# Shaping a minibinder against an HNH Cas9-type domain-containing protein

Our target is an HNH Cas9-type domain-containing protein from Bacillota, possibly just one domain of the full protein. The site we care about is a largely hydrophobic strand near its C-terminus, together with neighbouring strand, loop and helix residues, many of them charged.

Here is the target: MNIPNSEKIYIYERENKRCFYCGKNLKYRQITLDHYIPKSKGGTKEVFNLVLSCRKCNKLKGNRIPRDYEKRIISLFQQAFGDGMIKSEKLIIPREDLEEQILYIDRIEYIEPNFVFQSKYMRFYIKNNTIERIILLGRKYED

And here is our starting minibinder, 84 residues long: MMTDEELLKEAQRLKREYREAVAESGESDSDDDGGVKIAEKSEYDDDGKENYYPEVEFTGDSNDDFLSDFFSSVLKLIKEYDEQ

Computed backbone of the complex, before any changes:
């Protein structure tokens, strides 16, 4: 998998140098990045869909979508945004105005062809670790 | 209490104010520059009734104080509509 070294380092440090699944300590030279939602299931190589994995856990996971995937991916996206790994320069909206609304994200609307996250009032369209498009939803929201 | 039609009308009014502020600053605005679009959308509810609502799309890549004020105003408007 070909991603920038800065993204590899970010993920390694985000996971505290441990396998995402079993907690085993991994050396940087030995890391494997696993698609949390597999590529075969439409998962992209966004930092919030890549986790640090040991070889054993990677084989055991195979190409399955984890049961708690939605909550985990949302959490990883929110963390990546707060860590500055999600770009928003393609938007005309200041990052600080987005930060609060990103914390309210509660679902993944789409995974394929790209991740689309939804909060109470907004949809966030993601491509290449970038929020490329936002829609404000002028309708009643049900929790 | 604000209706769906009033919400759309107010969002369109806020967009006009934004465009006027940009024009007064000496910069021309174009609807096709990918900055802001307001669309009326519909969806069917569980009873099969078609409901109309505004969507406000932001796709520009410049940081503009006028547009930031517009975004904040529209978000506030939607929150008030939802909370009524």
């Amino acid at each position: 998998m070909n991603i920038p070294n800065s993204e590899k380092i970010y993920i390694y440090e985000r996971e505290n140098k441990r396998c995402f699944y079993c907690g085993k300590n991994l050396k940087y030279r030995q890391i494997t990045l696993d698609h949390y939602i597999p590529k075969s299931k439409g998962g992209t190589k966004e930092v919030f869909n890549l986790v640090l994995s040991c070889r054993k856990c990677n084989k055991l996971k195979g190409n399955r979508i984890p049961r708690d995937y939605e909550k985990r991916i949302i959490s990883l996206f929110q963390q990546a945004f707060g860590d500055g790994m999600i770009k928003s320069e393609k938007l005309i909206i200041p990052r600080e105005d987005l930060e609060e609304q990103i914390l309210y994200i509660d679902r993944i609307e789409y995974i394929e062809p790209n991740f689309v996250f939804q909060s109470k009032y907004m949809r966030f369209y993601i491509k290449n670790n970038t929020i490329e498009r936002i829609i404000l939803l002028g309708r009643k929201y049900e929790d | 209490m604000m209706t769906d039609e009033e919400l759309l009308k107010e969002a369109q009014r806020l967009k006009r104010e934004y465009r006027e502020a940009v024009a007064e600053s000496g910069e021309s605005d174009s609807d096709d520059d990918g900055g802001v679009k307001i669309a009326e959308k519909s969806e069917y509810d569980d009873d099969g009734k078609e409901n109309y609502y505004p969507e406000v799309e932001f796709t520009g890549d410049s940081n503009d104080d006028f547009l930031s004020d517009f975004f904040s105003s529209v978000l506030k408007l939607i929150k008030e509509y939802d909370e009524q």

Every structure and binding effect we discuss comes from computation, and none has been measured.

In the starting model, the binder's second strand pairs with the target's backbone from Ile134 to Gly138. Its second helix lies alongside, reaching from target Ile92 across to Tyr121. Each round makes one or more substitutions in the best design so far, which we call the reference.

## Round 1: V74R

We begin in the binder's second helix, where Val74 rests against target Leu136, and replace it with arginine. Predicted binding is greatly reduced, and the binder can no longer be placed reliably. A long, charged side chain probably fits poorly against this hydrophobic surface.

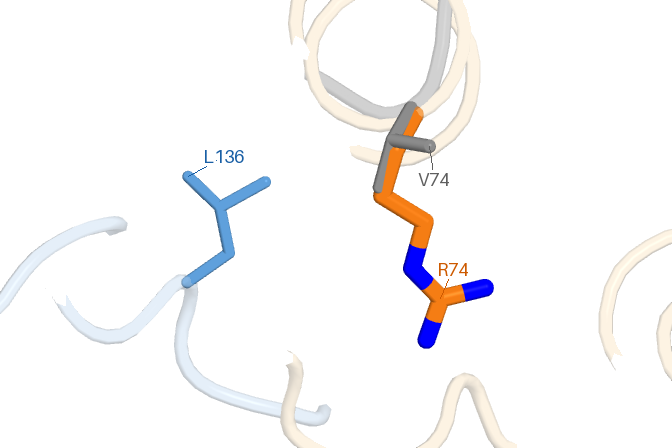
V74R beside target Leu136, with the old side chain in gray, the new one in orange and the target in blue. Dashes in these pictures mark polar contacts in a single prediction; only those that persist from model to model count as bonds in the text.

## Round 2: E55D/F58Y/G60S/S62V

On the binder's pairing strand, Glu55 lies against target Ile135 and Leu137, while Phe58 contacts Ile93 and Leu136 and shares a backbone hydrogen bond with Ile134. In the following loop, Gly60 grazes target Lys90 and Leu91, and Ser62 grazes Ile92.

With all four replaced, the design comes out far behind in the prediction. No dependable complex emerges. The shorter aspartate or the tyrosine's hydroxyl may disturb the packing, but we cannot separate the four effects.

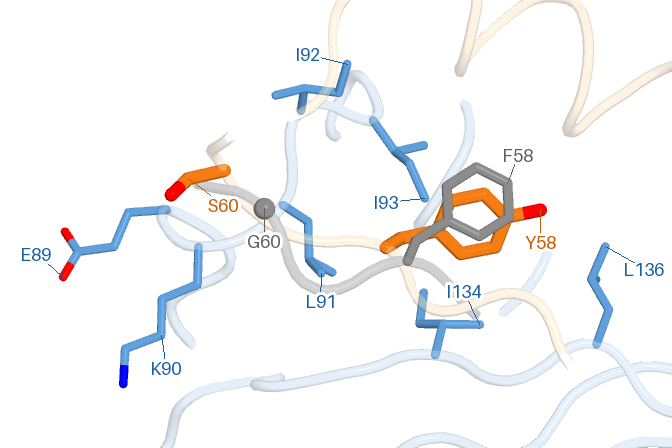
F58Y and G60S, with target residues including Lys90, Leu91, Ile93, Ile134 and Leu136.

## Round 3: L67I

Binder Leu67, early in the second helix, touches target Ile92. Here it becomes its isomer, isoleucine. Predicted binding is improved, and L67I enters the reference. The partner is still Ile92, so the contacts offer no explanation; perhaps the different branching fits more comfortably.

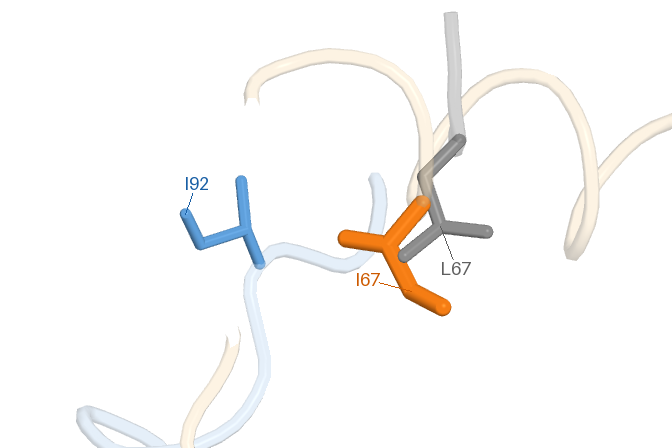
L67I next to target Ile92.

## Round 4: V56A

Now look at the middle of the pairing strand, where binder Val56 makes a backbone hydrogen bond with target Leu136. Trimming it to alanine sharply reduces predicted binding and leaves the binder's position uncertain. Alanine has the same backbone groups, so the likely loss is valine's bulk or its preference for strands.

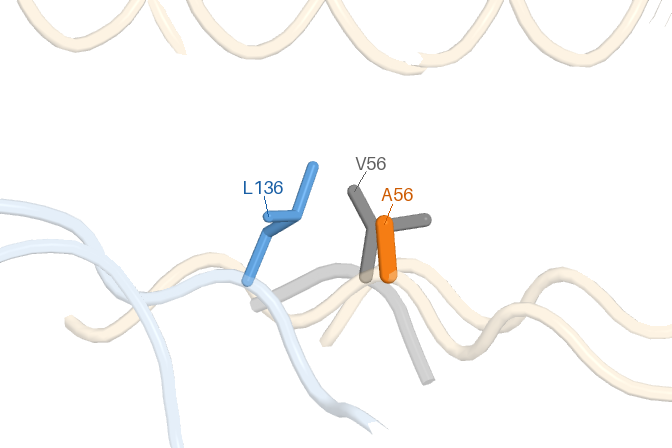
V56A opposite target Leu136.

## Round 5: V56S

The same valine, paired with target Leu136, now becomes serine. This variant lands far behind in the prediction, again without a trustworthy arrangement. Both results suggest that a branched hydrophobic side chain helps hold the strand in shape for pairing.

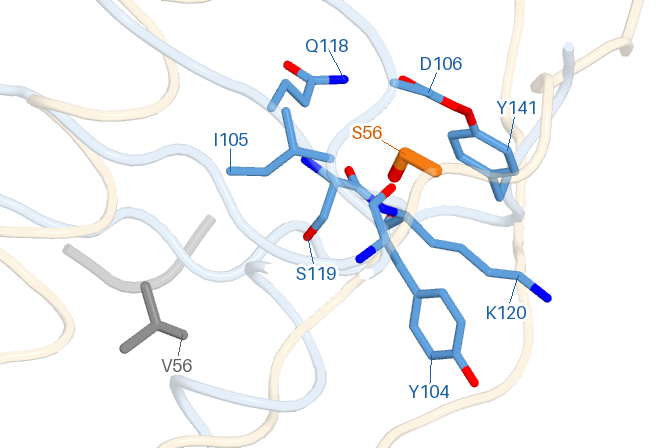
V56S overlaid on the reference pose, with target residues including Tyr104, Ile105, Lys120 and Tyr141.

## Round 6: F58L

In the reference, binder Phe58 leans on target Leu136 and bonds to the backbone of Ile134. With leucine in its place, predicted binding is much reduced. Yet leucine keeps both contacts and adds target Ile93. The contacts alone don't account for this, though the ring may fill space that leucine cannot.

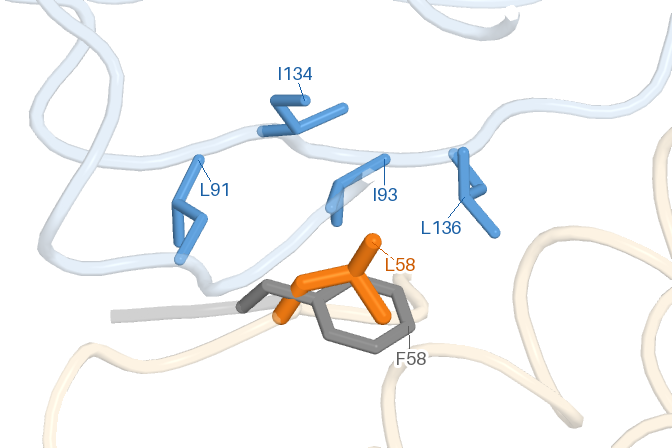
F58L among target Leu91, Ile93, Ile134 and Leu136.

## Round 7: D4S

Asp4, in the binder's first helix, has no lasting contact with the target. It becomes serine. The design comes out far ahead in the prediction, so we carry D4S forward with L67I.

Ser4 makes no lasting contact either, but a salt bridge appears elsewhere, between binder Glu55 and target Arg123. The effect is presumably indirect, perhaps through the start of the helix or the removal of one charge from a very acidic binder.

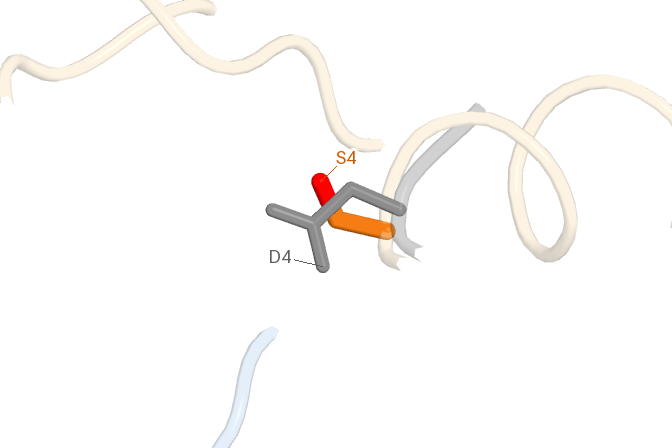
D4S, with no target residue near enough to be drawn.

## Round 8: E57F

Binder Glu57 lies across target Arg133 and Ile135, forming a salt bridge with the arginine. What does phenylalanine do here? It reduces predicted binding.

The ring keeps only Ile135, and the lost charge pair is a plausible cause. The binder's helix contacts also shift: Ser72 and Leu75 let go of target Asp97, and Lys79 of Glu100. Meanwhile, binder Ser68 picks up Asp97 and Phe58 reaches Ile92.

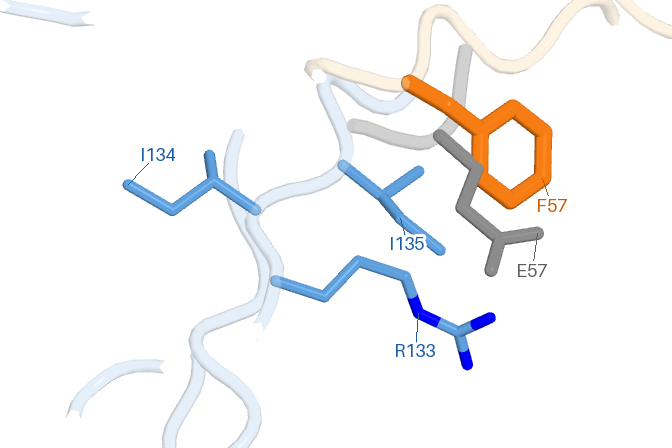
E57F alongside target Arg133, Ile134 and Ile135.

## Round 9: D61G

Next, glycine replaces Asp61, a binder loop residue with no persistent target contact in the reference. Predicted binding is essentially unchanged, and the reference stands. Gly61 gains a backbone hydrogen bond with target Lys90, while binder Glu55 loses its salt bridge to Arg123. The two may offset each other.

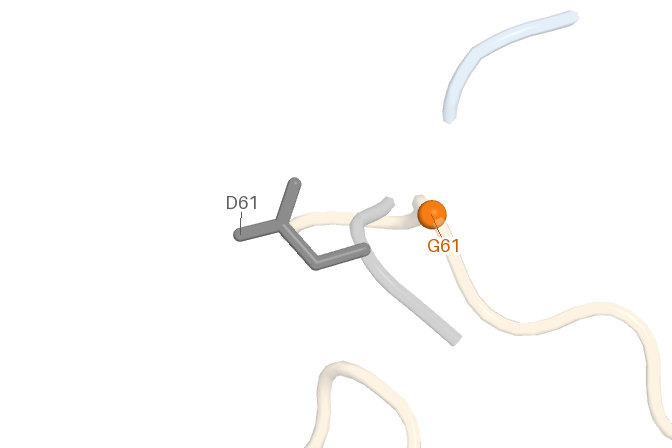
D61G, with no target residue within drawing range.

## Round 10: L7G/L75A/I78E/D82A

Binder Leu7 touches target Gly138. Along the second helix, Leu75 covers target Asp97, Tyr121, Met122 and Leu136, and Ile78 covers Tyr121 and Leu136 through Gly138. Binder Asp82 forms a salt bridge with Lys120 and hydrogen bonds with Tyr121, Lys140 and Tyr141.

Changing all four puts the design far behind in the prediction, with no reliable docking. Three side chains shrink and a charge arrives on a hydrophobic patch; any of these could contribute.

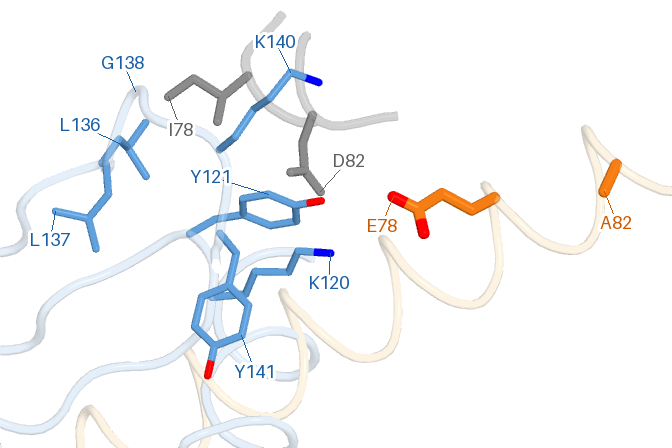
I78E and D82A overlaid on the reference pose, near target Lys120, Tyr121, Leu136 and Tyr141.

## Round 11: F71L

From the second helix, binder Phe71 reaches target Ile93, Pro94, Asp97, Met122 and Leu136. Substituting leucine reduces predicted binding. Leu71 only brushes Ile92, Ile93 and Leu136, while binder Thr59 loses target Arg133 and Ser72 loses its bond to Asp97. Leucine seems too small to span this patch.

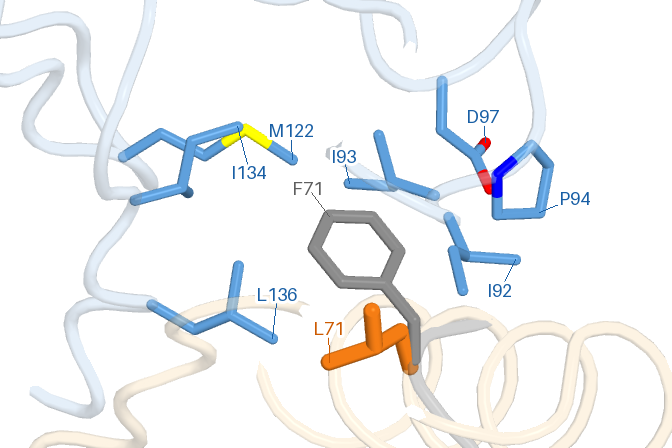
F71L facing target Ile93, Pro94, Asp97, Met122 and Leu136.

## Round 12: F71E

We stay with Phe71 and its mostly nonpolar partners, and try glutamate. Predicted binding is severely reduced, and no convincing complex forms. Glutamate gives up the ring and would bring a negative charge close to target Asp97, which may be why it fares worse than leucine.

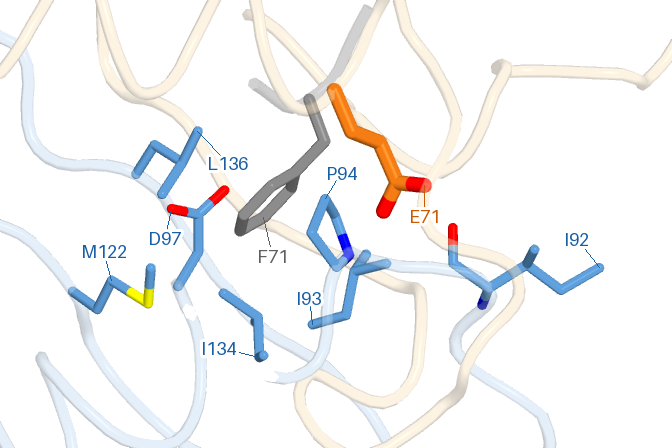
F71E overlaid on the reference pose, among target Ile93, Asp97, Met122 and Leu136.

## Round 13: F58H

Back on the strand, histidine replaces binder Phe58, the neighbour of target Leu136 and backbone partner of Ile134. The variant comes out far behind in the prediction, its placement unresolved. Histidine is aromatic but smaller and more polar. Taken with F58L, this suggests that both size and hydrophobicity matter here.

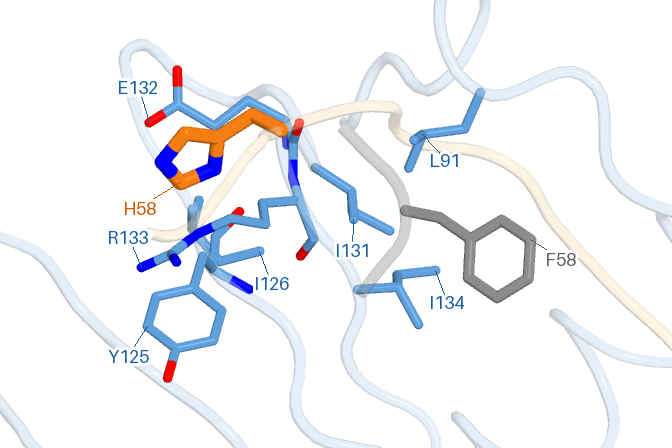
F58H overlaid on the reference pose, with target residues including Leu91, Arg133 and Ile134.

## Round 14: I78M

Binder Ile78 sits over target Tyr121, Leu136, Leu137 and Gly138. Methionine leaves predicted binding about the same, and we keep isoleucine. Met78 drops Tyr121 but holds the others, and binder Tyr81 gains Gly138. The position apparently tolerates another hydrophobic side chain of similar size.

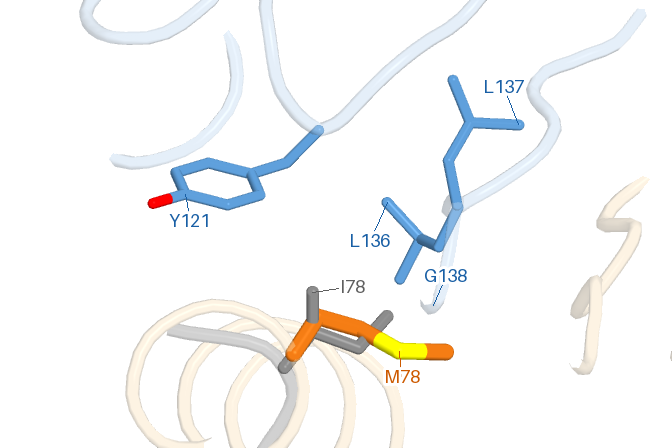
I78M against target Tyr121, Leu136, Leu137 and Gly138.

## Round 15: V22Y/T59R/D61G/S62E

Val22 lies in the binder's first helix, and the other three in the loop after the pairing strand. Thr59 contacts target Arg133, Ser62 skims Ile92, and neither Val22 nor Asp61 has a regular target partner. Together, the substitutions improve predicted binding, and all four join the reference.

Arg59 still lies against Arg133, Gly61 just reaches target Lys90, and Tyr22 and Glu62 make no sustained contact. Elsewhere, binder Glu43 gains packing with target Arg139 and Phe71 with Ile134, while Asp64 takes over from Ile67 against Ile92. The loop may have settled differently, but no single substitution earns the credit; D61G alone made little difference.

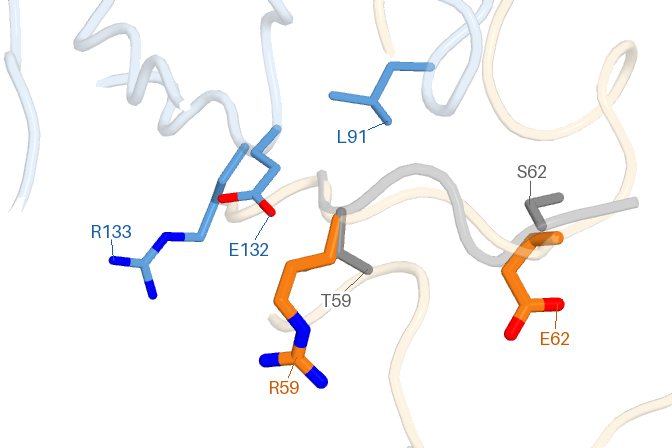
T59R and S62E, with target Leu91, Glu132 and Arg133.

## Round 16: P54Q/I67V/F71L/Y81I

Binder Pro54 pairs with the backbone of target Gly138, and Ile67 lightly touches Leu91 through Ile93. Binder Phe71 occupies its patch around Met122, while Tyr81 lies along target Arg139 and Lys140.

Predicted binding is heavily reduced by this set, and the binder finds no well-defined position. F71L was unfavorable alone in an earlier reference and probably contributes, but the others' shares are unknown.

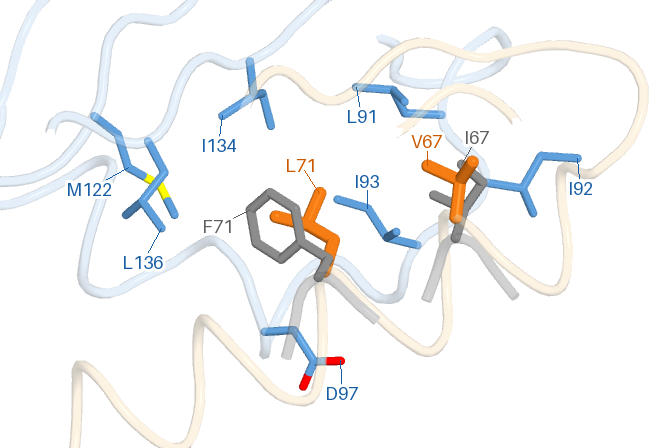
F71L and I67V, with target Leu91, Ile92, Ile93, Met122 and Leu136.

## Round 17: Y53M/E57A/R59F/D82E

Binder Tyr53 contacts target Gly138 and hydrogen-bonds to Arg139. Glu57 forms its salt bridge with target Arg133, which binder Arg59 also touches. At the helix end, Asp82 links to target Lys120, Tyr121 and Tyr141. This combination finishes far behind in the prediction.

Met53 keeps Arg139 without the hydrogen bond, Ala57 loses Arg133, and Phe59 stays against it. Glu82 trades its salt bridge for bonds to the backbone of Arg139 and Lys140, and nearby packing rearranges. Losing several polar interactions at once is a reasonable explanation.

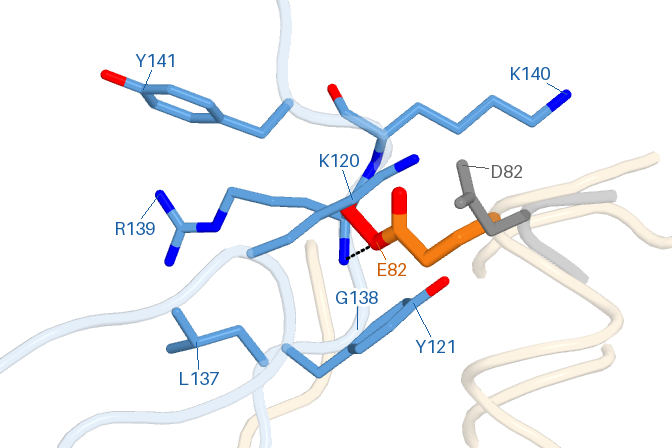
D82E, with target Lys120, Tyr121 and Leu137 through Tyr141.

## Round 18: D82E

Here binder Asp82, with those same links to target Lys120, Tyr121 and Tyr141, becomes glutamate on its own. The prediction comes out about level, so aspartate stays. Glu82 retains the Lys120 salt bridge and Tyr121 packing, and its hydrogen bonding moves to Lys140. The previous round's drop therefore probably reflects the other substitutions or their combination with this one.

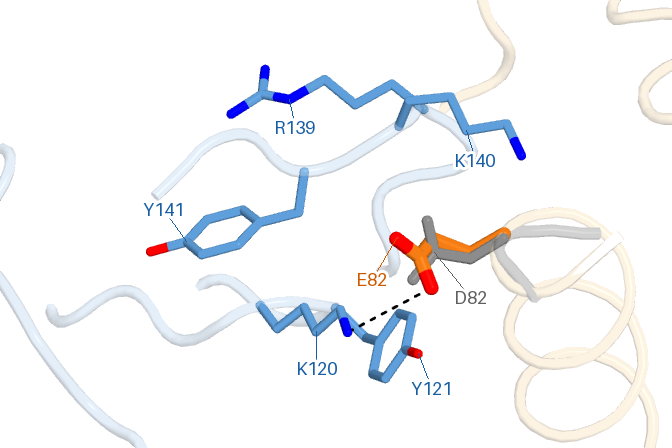
D82E beside target Lys120, Tyr121, Arg139, Lys140 and Tyr141.

## What this target wants from a binder

The best design carries D4S/V22Y/T59R/D61G/S62E/L67I. It comes out far ahead of the start in the prediction, with a confidently modelled interface.

Here is its sequence: MMTSEELLKEAQRLKREYREAYAESGESDSDDDGGVKIAEKSEYDDDGKENYYPEVEFRGGENDDFISDFFSSVLKLIKEYDEQ

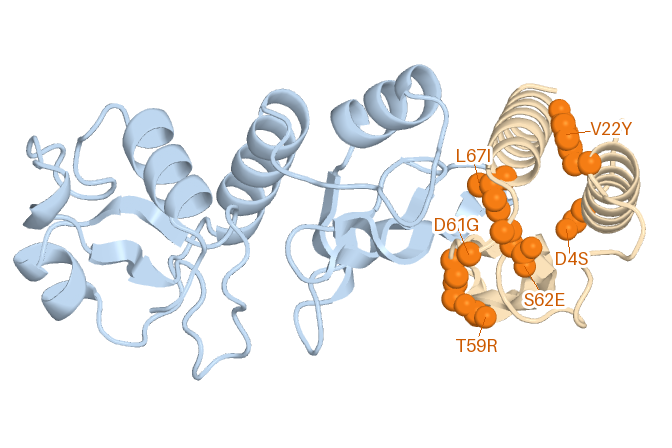
The final complex, with the target in pale blue, the binder in pale orange and side chains that differ from the start as orange spheres.

So what should we take away? First, the predictions favor a strand that pairs with target Ile134, Leu136 and Gly138 through binder positions 58, 56 and 54. They prefer valine at 56 to smaller residues, and phenylalanine at 58 to leucine or histidine.

Second, they favor a hydrophobic helix face over target Ile93, Tyr121, Met122 and Leu136. On the binder, that means phenylalanine at 71, nonpolar residues at 74 and 75, and isoleucine or methionine at 78, although position 75 was never changed alone. Nearby, isoleucine is preferred to leucine at 67.

Third, the favored model surrounds this core with complementary charges. Binder Glu43, Glu55 and Glu57 meet target Arg139, Arg123 and Arg133, respectively. Binder Lys79 meets Glu100, and either acidic residue at 82 can pair with Lys120.

The predictions argue against putting charge into the core, shrinking its phenylalanines or giving up the salt bridge at 57. The predicted gains come from substitutions at the edge of the interface or away from it, with the central strand and hydrophobic face preserved.